# Shaping a nanobody against a DUF7662 domain

The target is a DUF7662 domain-containing protein from Alphaproteobacteria, possibly a single domain of it. The binder is a 126-residue nanobody.

Target sequence: MSKYDPLRRFLRRRGTKDVLLTFNEIERIIGGFLPKAAEAPGWWSNTQSPERNRIQSAAWLDAGYHAEPCKERERIRFRQNIDPK

Starting nanobody: QVQLQESGGGLVQAGGSLRLSCAASERTLSDYAMGWFRQGPGKEREFAAAIGSDSGRTYYADSVKGRFTISRDNDKNTVYLQMNSLKPDDTAVYYCAALNPESGGLFYRPSEYDYWGQGTQVTVSS

Predicted complex (target, then binder):
Amino acid sequence: MSKYDPLRRFLRRRGTKDVLLTFNEIERIIGGFLPKAAEAPGWWSNTQSPERNRIQSAAWLDAGYHAEPCKERERIRFRQNIDPK
Amino acid sequence: QVQLQESGGGLVQAGGSLRLSCAASERTLSDYAMGWFRQGPGKEREFAAAIGSDSGRTYYADSVKGRFTISRDNDKNTVYLQMNSLKPDDTAVYYCAALNPESGGLFYRPSEYDYWGQGTQVTVSS
Repeated sequence: MSKYDPLRRFLRRRGTKDVLLTFNEIERIIGGFLPKAAEAPGWWSNTQSPERNRIQSAAWLDAGYHAEPCKERERIRFRQNIDPK
Repeated sequence: QVQLQESGGGLVQAGGSLRLSCAASERTLSDYAMGWFRQGPGKEREFAAAIGSDSGRTYYADSVKGRFTISRDNDKNTVYLQMNSLKPDDTAVYYCAALNPESGGLFYRPSEYDYWGQGTQVTVSS
């Protein structure tokens, strides 16, 4: 079970097109601290590749969302993925 | 290897305050998320509070929220627990613990913490 499974479950339960979460809210949802790397927008990338399988992005992608870092620091917008393939 | 030592425990009357300290043996504390746990007689060790390594974000058990404040001073290599409005139910041995924030461990789960202090007794009289 990934440490990010609670985020996947949370997003799936919401089912709304747009979910805005702060790092504080994300950490409370997962029950664990985000790594320092999460401060970089690239850590929230929606791209998976054979060379790099990011366990964090699997959580929101499997829930049907794409992550978008906000202009505000430590805030992420999750948008339902209705178009990507 | 991190060695942790709690201090500041003692006997205090209900409604009182107490400040616990947890000092580390080396200047490695800044790399760790820190937690306070407590264990009453015959009970499992339970989560009280946690603080992030560099973020400073804090989390509390519902039972202590609003009364307890965790903080850290990385220059002194020390983490603190300010306990206000103490109740007899807060009587326990209090432990500080260090968690590698990159490990993916859950901050409320004792088994995820790599290093533990020896504990300090807090007794709240009615």

The site centres on a target loop running from G31 to P35, where two glycines leave the backbone accessible beside the aromatic ring of F33. Around it lie the target's helical residues F23, N24, E27, R28, K36 and E39, and its loop residues K3 and E74.

Every structure and binding outcome here comes from prediction, not measurement. Numbering is sequential along each chain and follows no antibody scheme. Each mutant is compared with its parent, the best design so far, and its replacements are carried forward only if it becomes the new parent.

## The central loop and the neighbouring helix

At first look, F107K is predicted to hurt binding severely. In the parent, F107 of CDR3 lies against target G31, G32 and F33 and makes a backbone hydrogen bond with G31. The mutant cannot be placed reliably on the target. A flexible, charged lysine is probably a poor substitute for a broad ring on this surface.

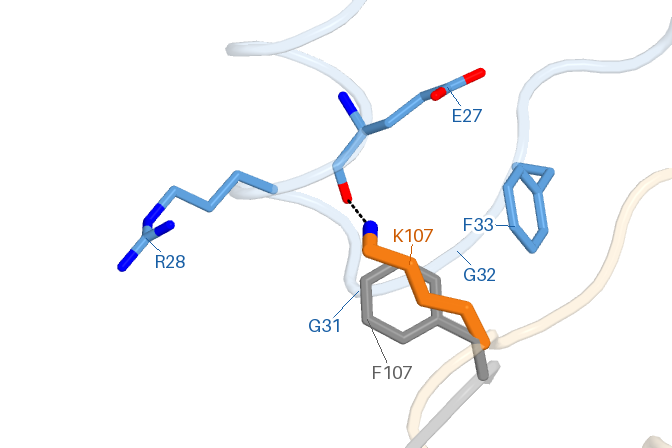
F107K beside target G31, G32 and F33, with the old side chain gray, the new one orange and target residues blue. Each close-up shows one of several predicted models, with close polar atoms joined by dashes; the text goes by what most predictions agree on, which may be fewer bonds.

Under Y59L, predicted affinity goes down. Y59 of CDR2 hydrogen-bonds to target N24 and E27 and also rests against R28 and F33. Leucine still touches target N24 and F33 but loses both hydrogen bonds, suggesting that tyrosine's reach and hydroxyl suit this polar helix.

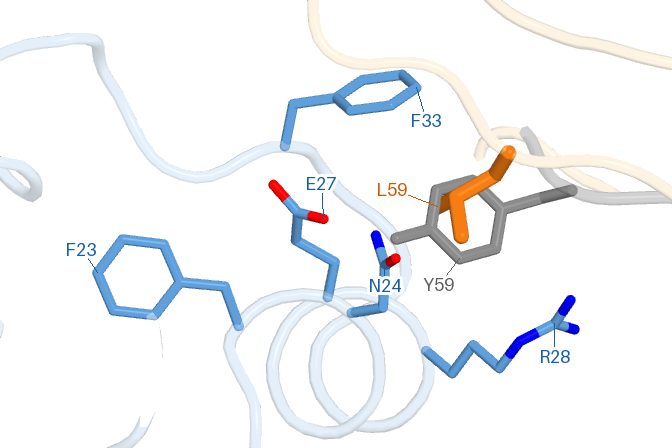
Y59L beside target N24, E27, R28 and F33.

If you make R57S, modelled binding stays put. Binder R57 forms salt bridges with target E27 and E74 and lies along F23 and N24. Serine trades these for a hydrogen bond to target N24, while CDR3 gains backbone hydrogen bonds to target F33 and K36, which may compensate.

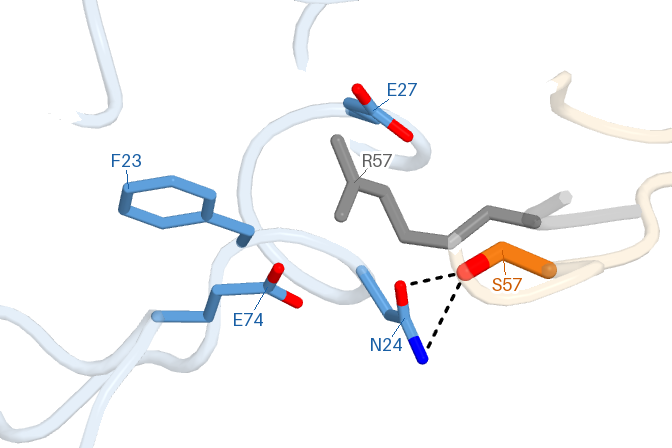
R57S among target F23, N24, E27 and E74.

Relative to the parent, R57N/G105R makes a much poorer predicted binder. It removes the salt-bridging arginine and puts a bulky cation where binder G105 grazes target G32. No dependable complex emerges. Since serine is tolerated at 57, suspicion falls on G105R, though neither replacement is isolated.

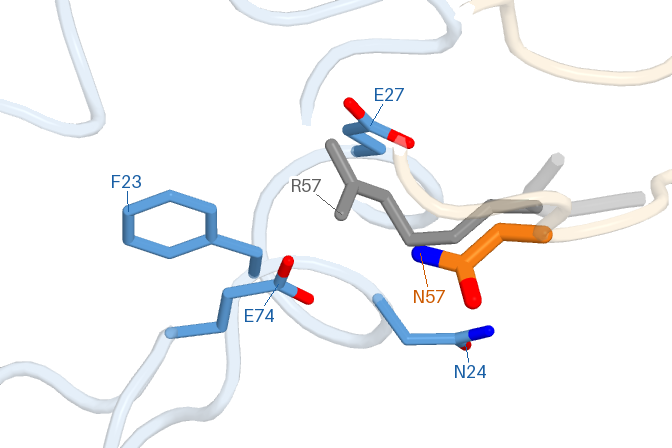
R57N among target F23, N24, E27 and E74.

D54Y/L106D seems binding-neutral in the prediction. Binder D54 sits near the like-charged target E39, whereas tyrosine contacts target L34, P35, K36 and E39 and hydrogen-bonds to the loop backbone. Meanwhile, aspartate at 106 gives up most of leucine's contact with target G31, and binder E102 loses its hold on target P35 and K36. Gains and losses may cancel.

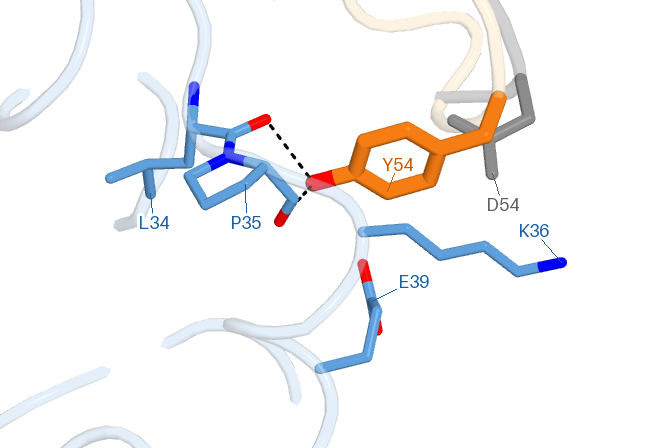
D54Y beside target L34, P35, K36 and E39.

## CDR3 along the target's glycines and K3

Under L106D/F107P, computed affinity falls sharply. Both parent residues cover target G31, and the mutant has no convincing bound arrangement. L106D has just appeared in a neutral pair, so proline is the likelier cause: it removes both the aromatic ring and the backbone NH.

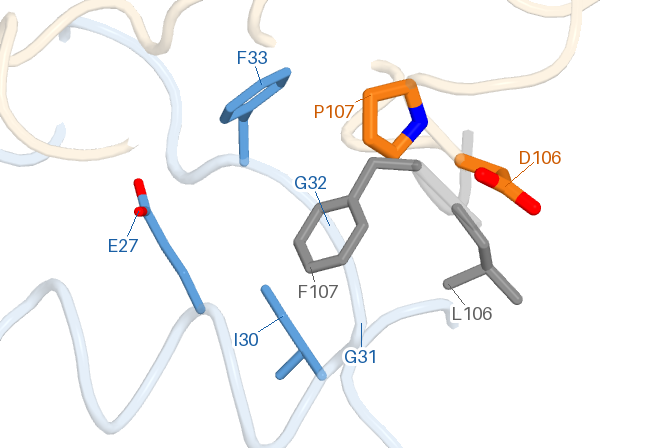
L106D/F107P near target I30, G31, G32 and F33.

If you make G104D/F107I/Y108D, predicted binding drops steeply. Two rings that lie on target G31 disappear and two negative charges arrive, one near target K3. The mutant's placement is uncertain. Lost aromatic cover is a plausible cause, but the three effects cannot be separated.

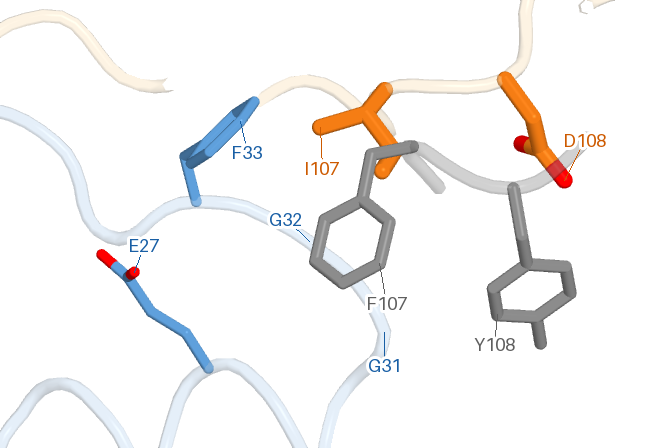
F107I and Y108D near target G31, G32 and F33.

Compared with the parent, D54Q/G105T gives an equivalent predicted binder. Glutamine removes the like charge near target E39 but finds no lasting partner, and threonine only brushes target K3, G32 and F33. Some packing against target F33 and P35 is lost elsewhere, perhaps offsetting any relief.

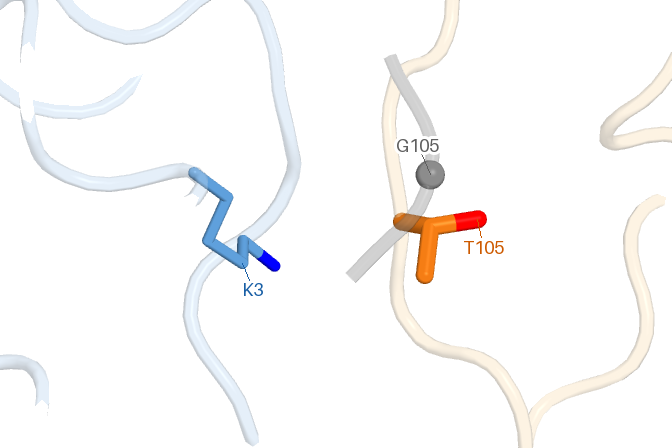
G105T near target K3.

G104L seems to help predicted binding, and this mutant becomes the parent. Glycine hardly reaches target K3, whereas the backbone of L104 hydrogen-bonds to it. Binder G105 also gains a backbone hydrogen bond with target F33, and binder L106 settles against target K3. Leucine may work by steadying a flexible CDR3 in a shape that fits.

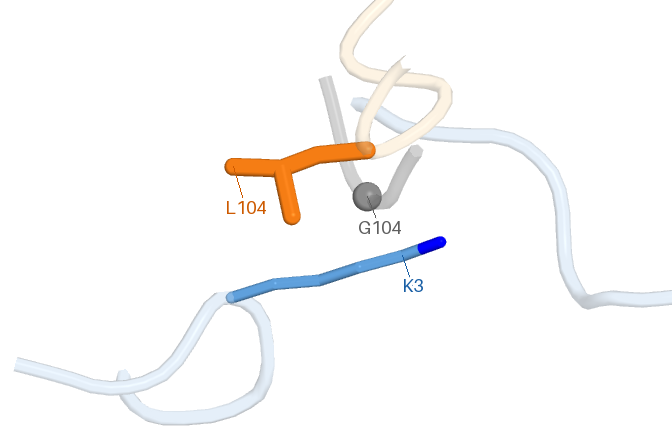
G104L near target K3.

Under L104S/F107Q, expected affinity goes far down. Polar side chains replace both the new leucine and the ring over target G31 to F33, and no reliable binding mode remains. This fits a preference for nonpolar cover here, without showing each replacement's share.

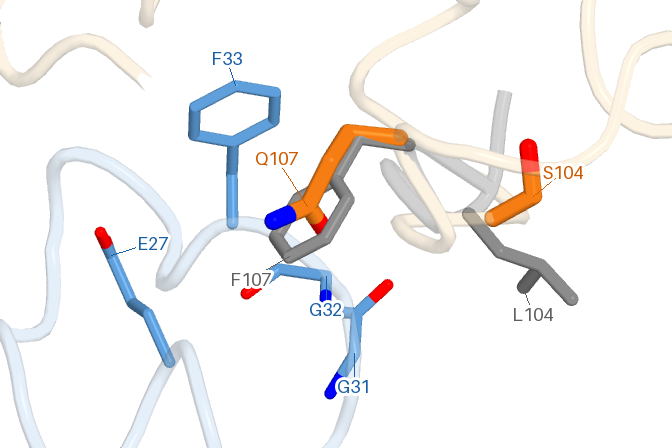
L104S/F107Q with target E27, G31, G32 and F33.

## CDR2 and the surroundings of target F33

If you make R57Y in this parent, predicted binding falls a long way. Tyrosine cannot form arginine's salt bridges to target E27 and E74, but serine lost those without penalty in the starting design. With no trustworthy structure for the mutant, the contacts leave this result unexplained.

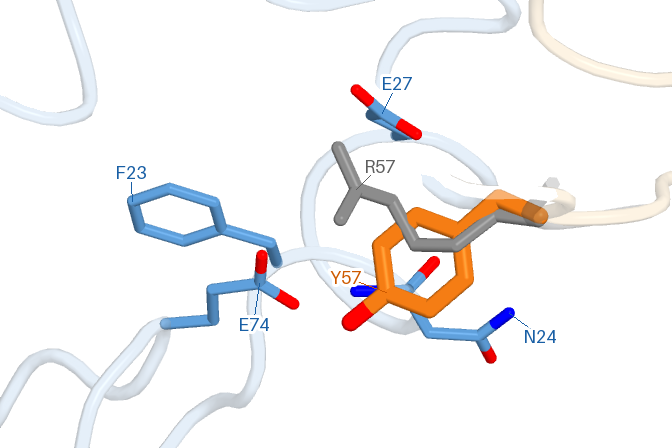
R57Y laid onto the parent's pose, with target F23, N24, E27 and E74.

Relative to the parent, R57P/T58V/L99I is predicted to bind far more poorly. In the parent, R57 pairs with the target's acids, T58 grazes target N24, and L99 touches target F33. The mutant cannot be positioned with confidence. Proline may distort CDR2, although either other replacement could contribute.

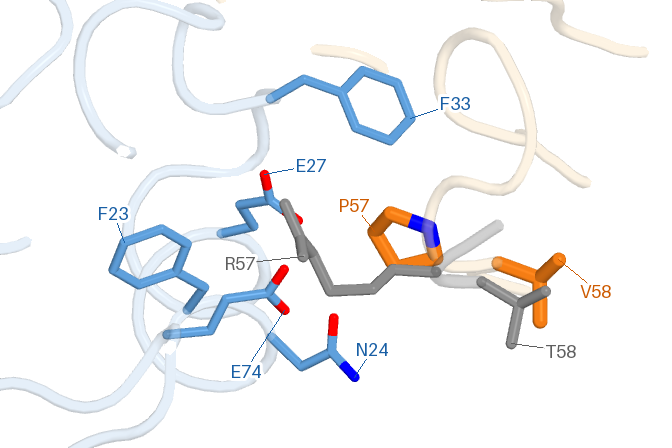
R57P and T58V near target N24, E27, F33 and E74.

G52V/D54Q/R57M seems to hurt modelled binding badly. It removes the charges behind R57's salt bridges and the one that binder D54 now makes with target K36. Valine also adds bulk close to target F33. Either crowding or lost charge pairing could matter, but the predicted complex is too uncertain to tell.

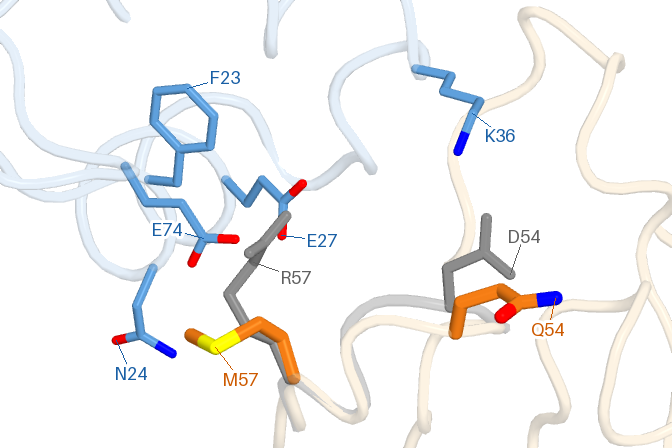
D54Q and R57M laid onto the parent's pose, with target E27, K36 and E74.

Under L99I/L106E, predicted affinity drops greatly. Isoleucine at 99 loses touch with target F33, and glutamate at 106 lies against target G31 instead of K3. The backbone hydrogen bonds from binder 104 and 105 to target K3 and F33 vanish too, suggesting that CDR3 has shifted out of its seat.

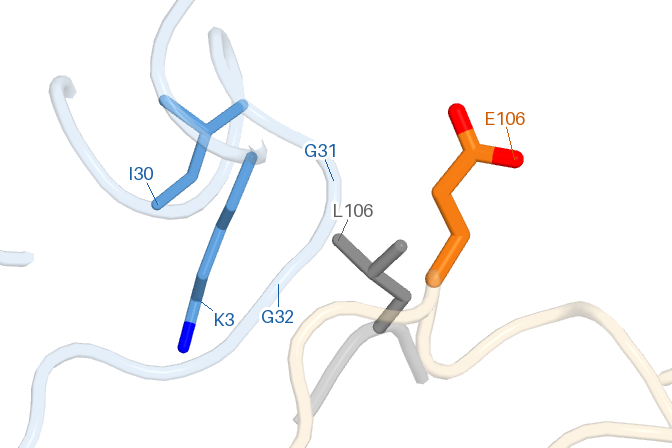
L106E near target K3, I30, G31 and G32.

If you make R57Y/G105M, predicted binding goes up, and both replacements pass into the new parent. Y57 keeps contact with target F23 and N24 and hydrogen-bonds to E74. M105 retains the backbone bond with target F33, while binder A50 and L104 gain packing against target F33 and K3, respectively. R57Y alone is strongly unfavorable in the same parent, so G105M makes the difference, perhaps by restraining CDR3. Methionine's effect without Y57 is untested.

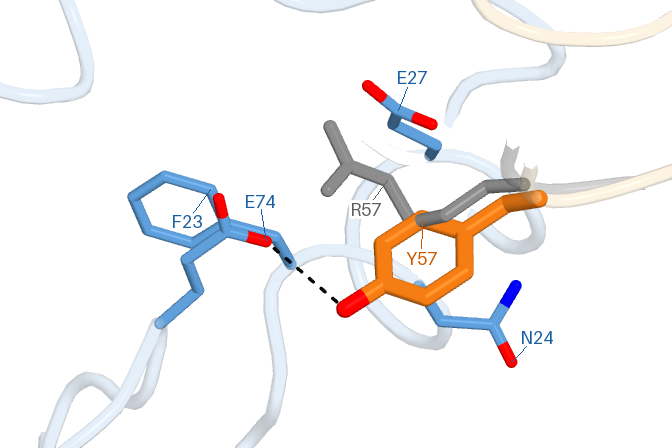
R57Y among target F23, N24, E27 and E74.

## The aromatic contacts and the charged rim

Relative to that parent, D31S/D54R/F107Y makes a better predicted binder, and all three replacements are carried forward. R54 turns the like-charge pairing with target E39 into a salt bridge, although it does the reverse at target K36. Y107 preserves phenylalanine's contacts with target G31 to F33, and binder position 31 has no stable contact before or after. The contacts do not single out a cause.

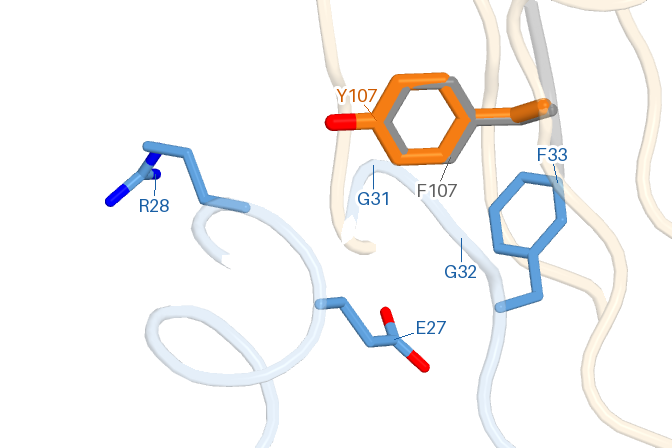
F107Y beside target E27, R28, G31, G32 and F33.

Y107M seems to hurt computed binding. Methionine keeps the backbone bond to target G31 and touches the same loop residues, while binder Y57 loses contact with target F23. A flat ring probably fits the glycine surface better than a flexible chain does, even with the same neighbours.

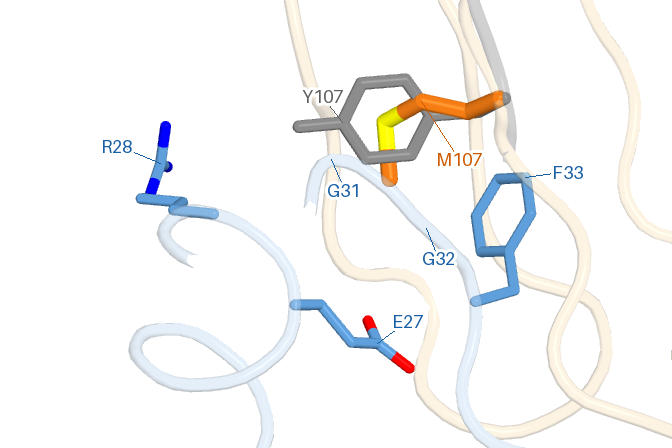
Y107M beside target G31, G32 and F33.

Under G52S/Y59G, modelled affinity falls heavily. S52 gains contact with target F33, but glycine at 59 gives up all of tyrosine's packing and its hydrogen bonds to target N24 and E27. Binder R54 moves toward target E27 and E74, while binder Y57 and Y107 lose hydrogen bonds. Together with Y59L, this suggests that Y59 helps hold the interface in register.

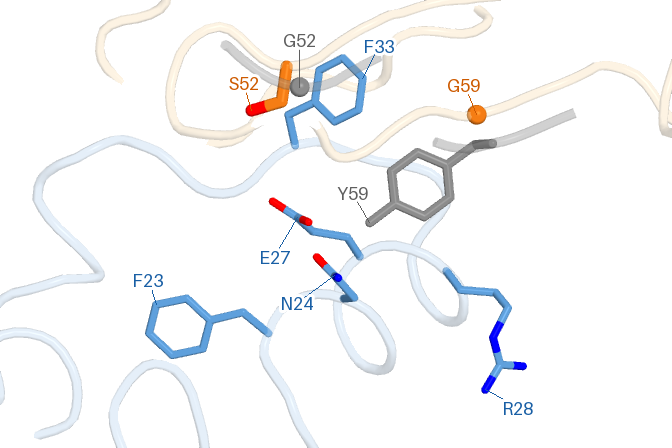
G52S/Y59G near target N24, E27, R28 and F33.

If you make S103W/L104I/Y107H, predicted binding declines sharply. In this parent, L104 nestles among target K3, Y4, I30, G32 and L34, and binder S103 only skims target F33 and P35. The mutant yields no credible complex. Tryptophan's bulk, isoleucine's different branching and histidine's smaller, more polar ring could each disturb the fit.

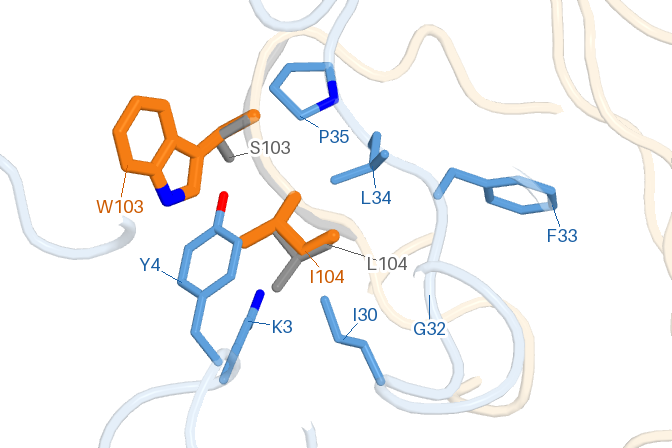
S103W and L104I near target K3, Y4, I30, F33 and P35.

## The interface as a whole

The best design overall carries D31S/D54R/R57Y/G104L/G105M/F107Y. It is predicted to bind far better than the starting nanobody, and its interface is modelled with confidence.

Final nanobody: QVQLQESGGGLVQAGGSLRLSCAASERTLSSYAMGWFRQGPGKEREFAAAIGSRSGYTYYADSVKGRFTISRDNDKNTVYLQMNSLKPDDTAVYYCAALNPESLMLYYRPSEYDYWGQGTQVTVSS

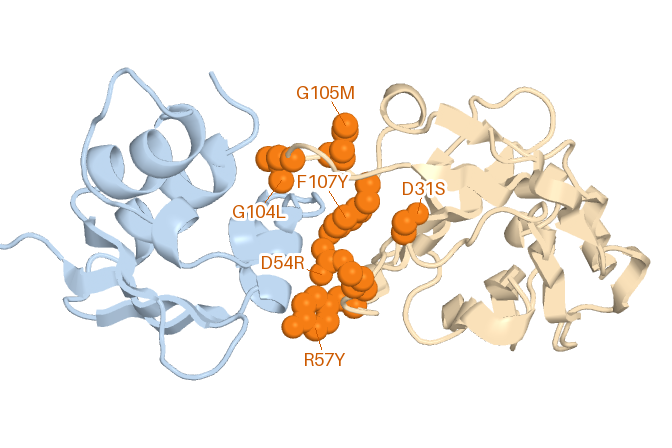
The whole final complex, with the target pale blue, the binder pale orange and side chains that differ from the start as orange spheres.

The predictions favor two aromatic anchors on the binder: phenylalanine or tyrosine at 107, lying over target G31 to F33, and tyrosine at 59, hydrogen-bonding to target N24 and E27. They also favor leucine at 104, beside target K3, Y4 and I30, in a CDR3 whose backbone pairs with target G31 and F33.

Other binder positions depend on context. Position 57 accepts arginine or serine in the starting design, while tyrosine is favored there only alongside M105. Position 54, between opposite target charges, accommodates several side chains, with arginine in the best combination.

The predictions argue against nonaromatic residues at 107 and against shrinking Y59. They also suggest caution with added charge at binder positions 104 to 108, since no mutant that introduces it improves on its parent.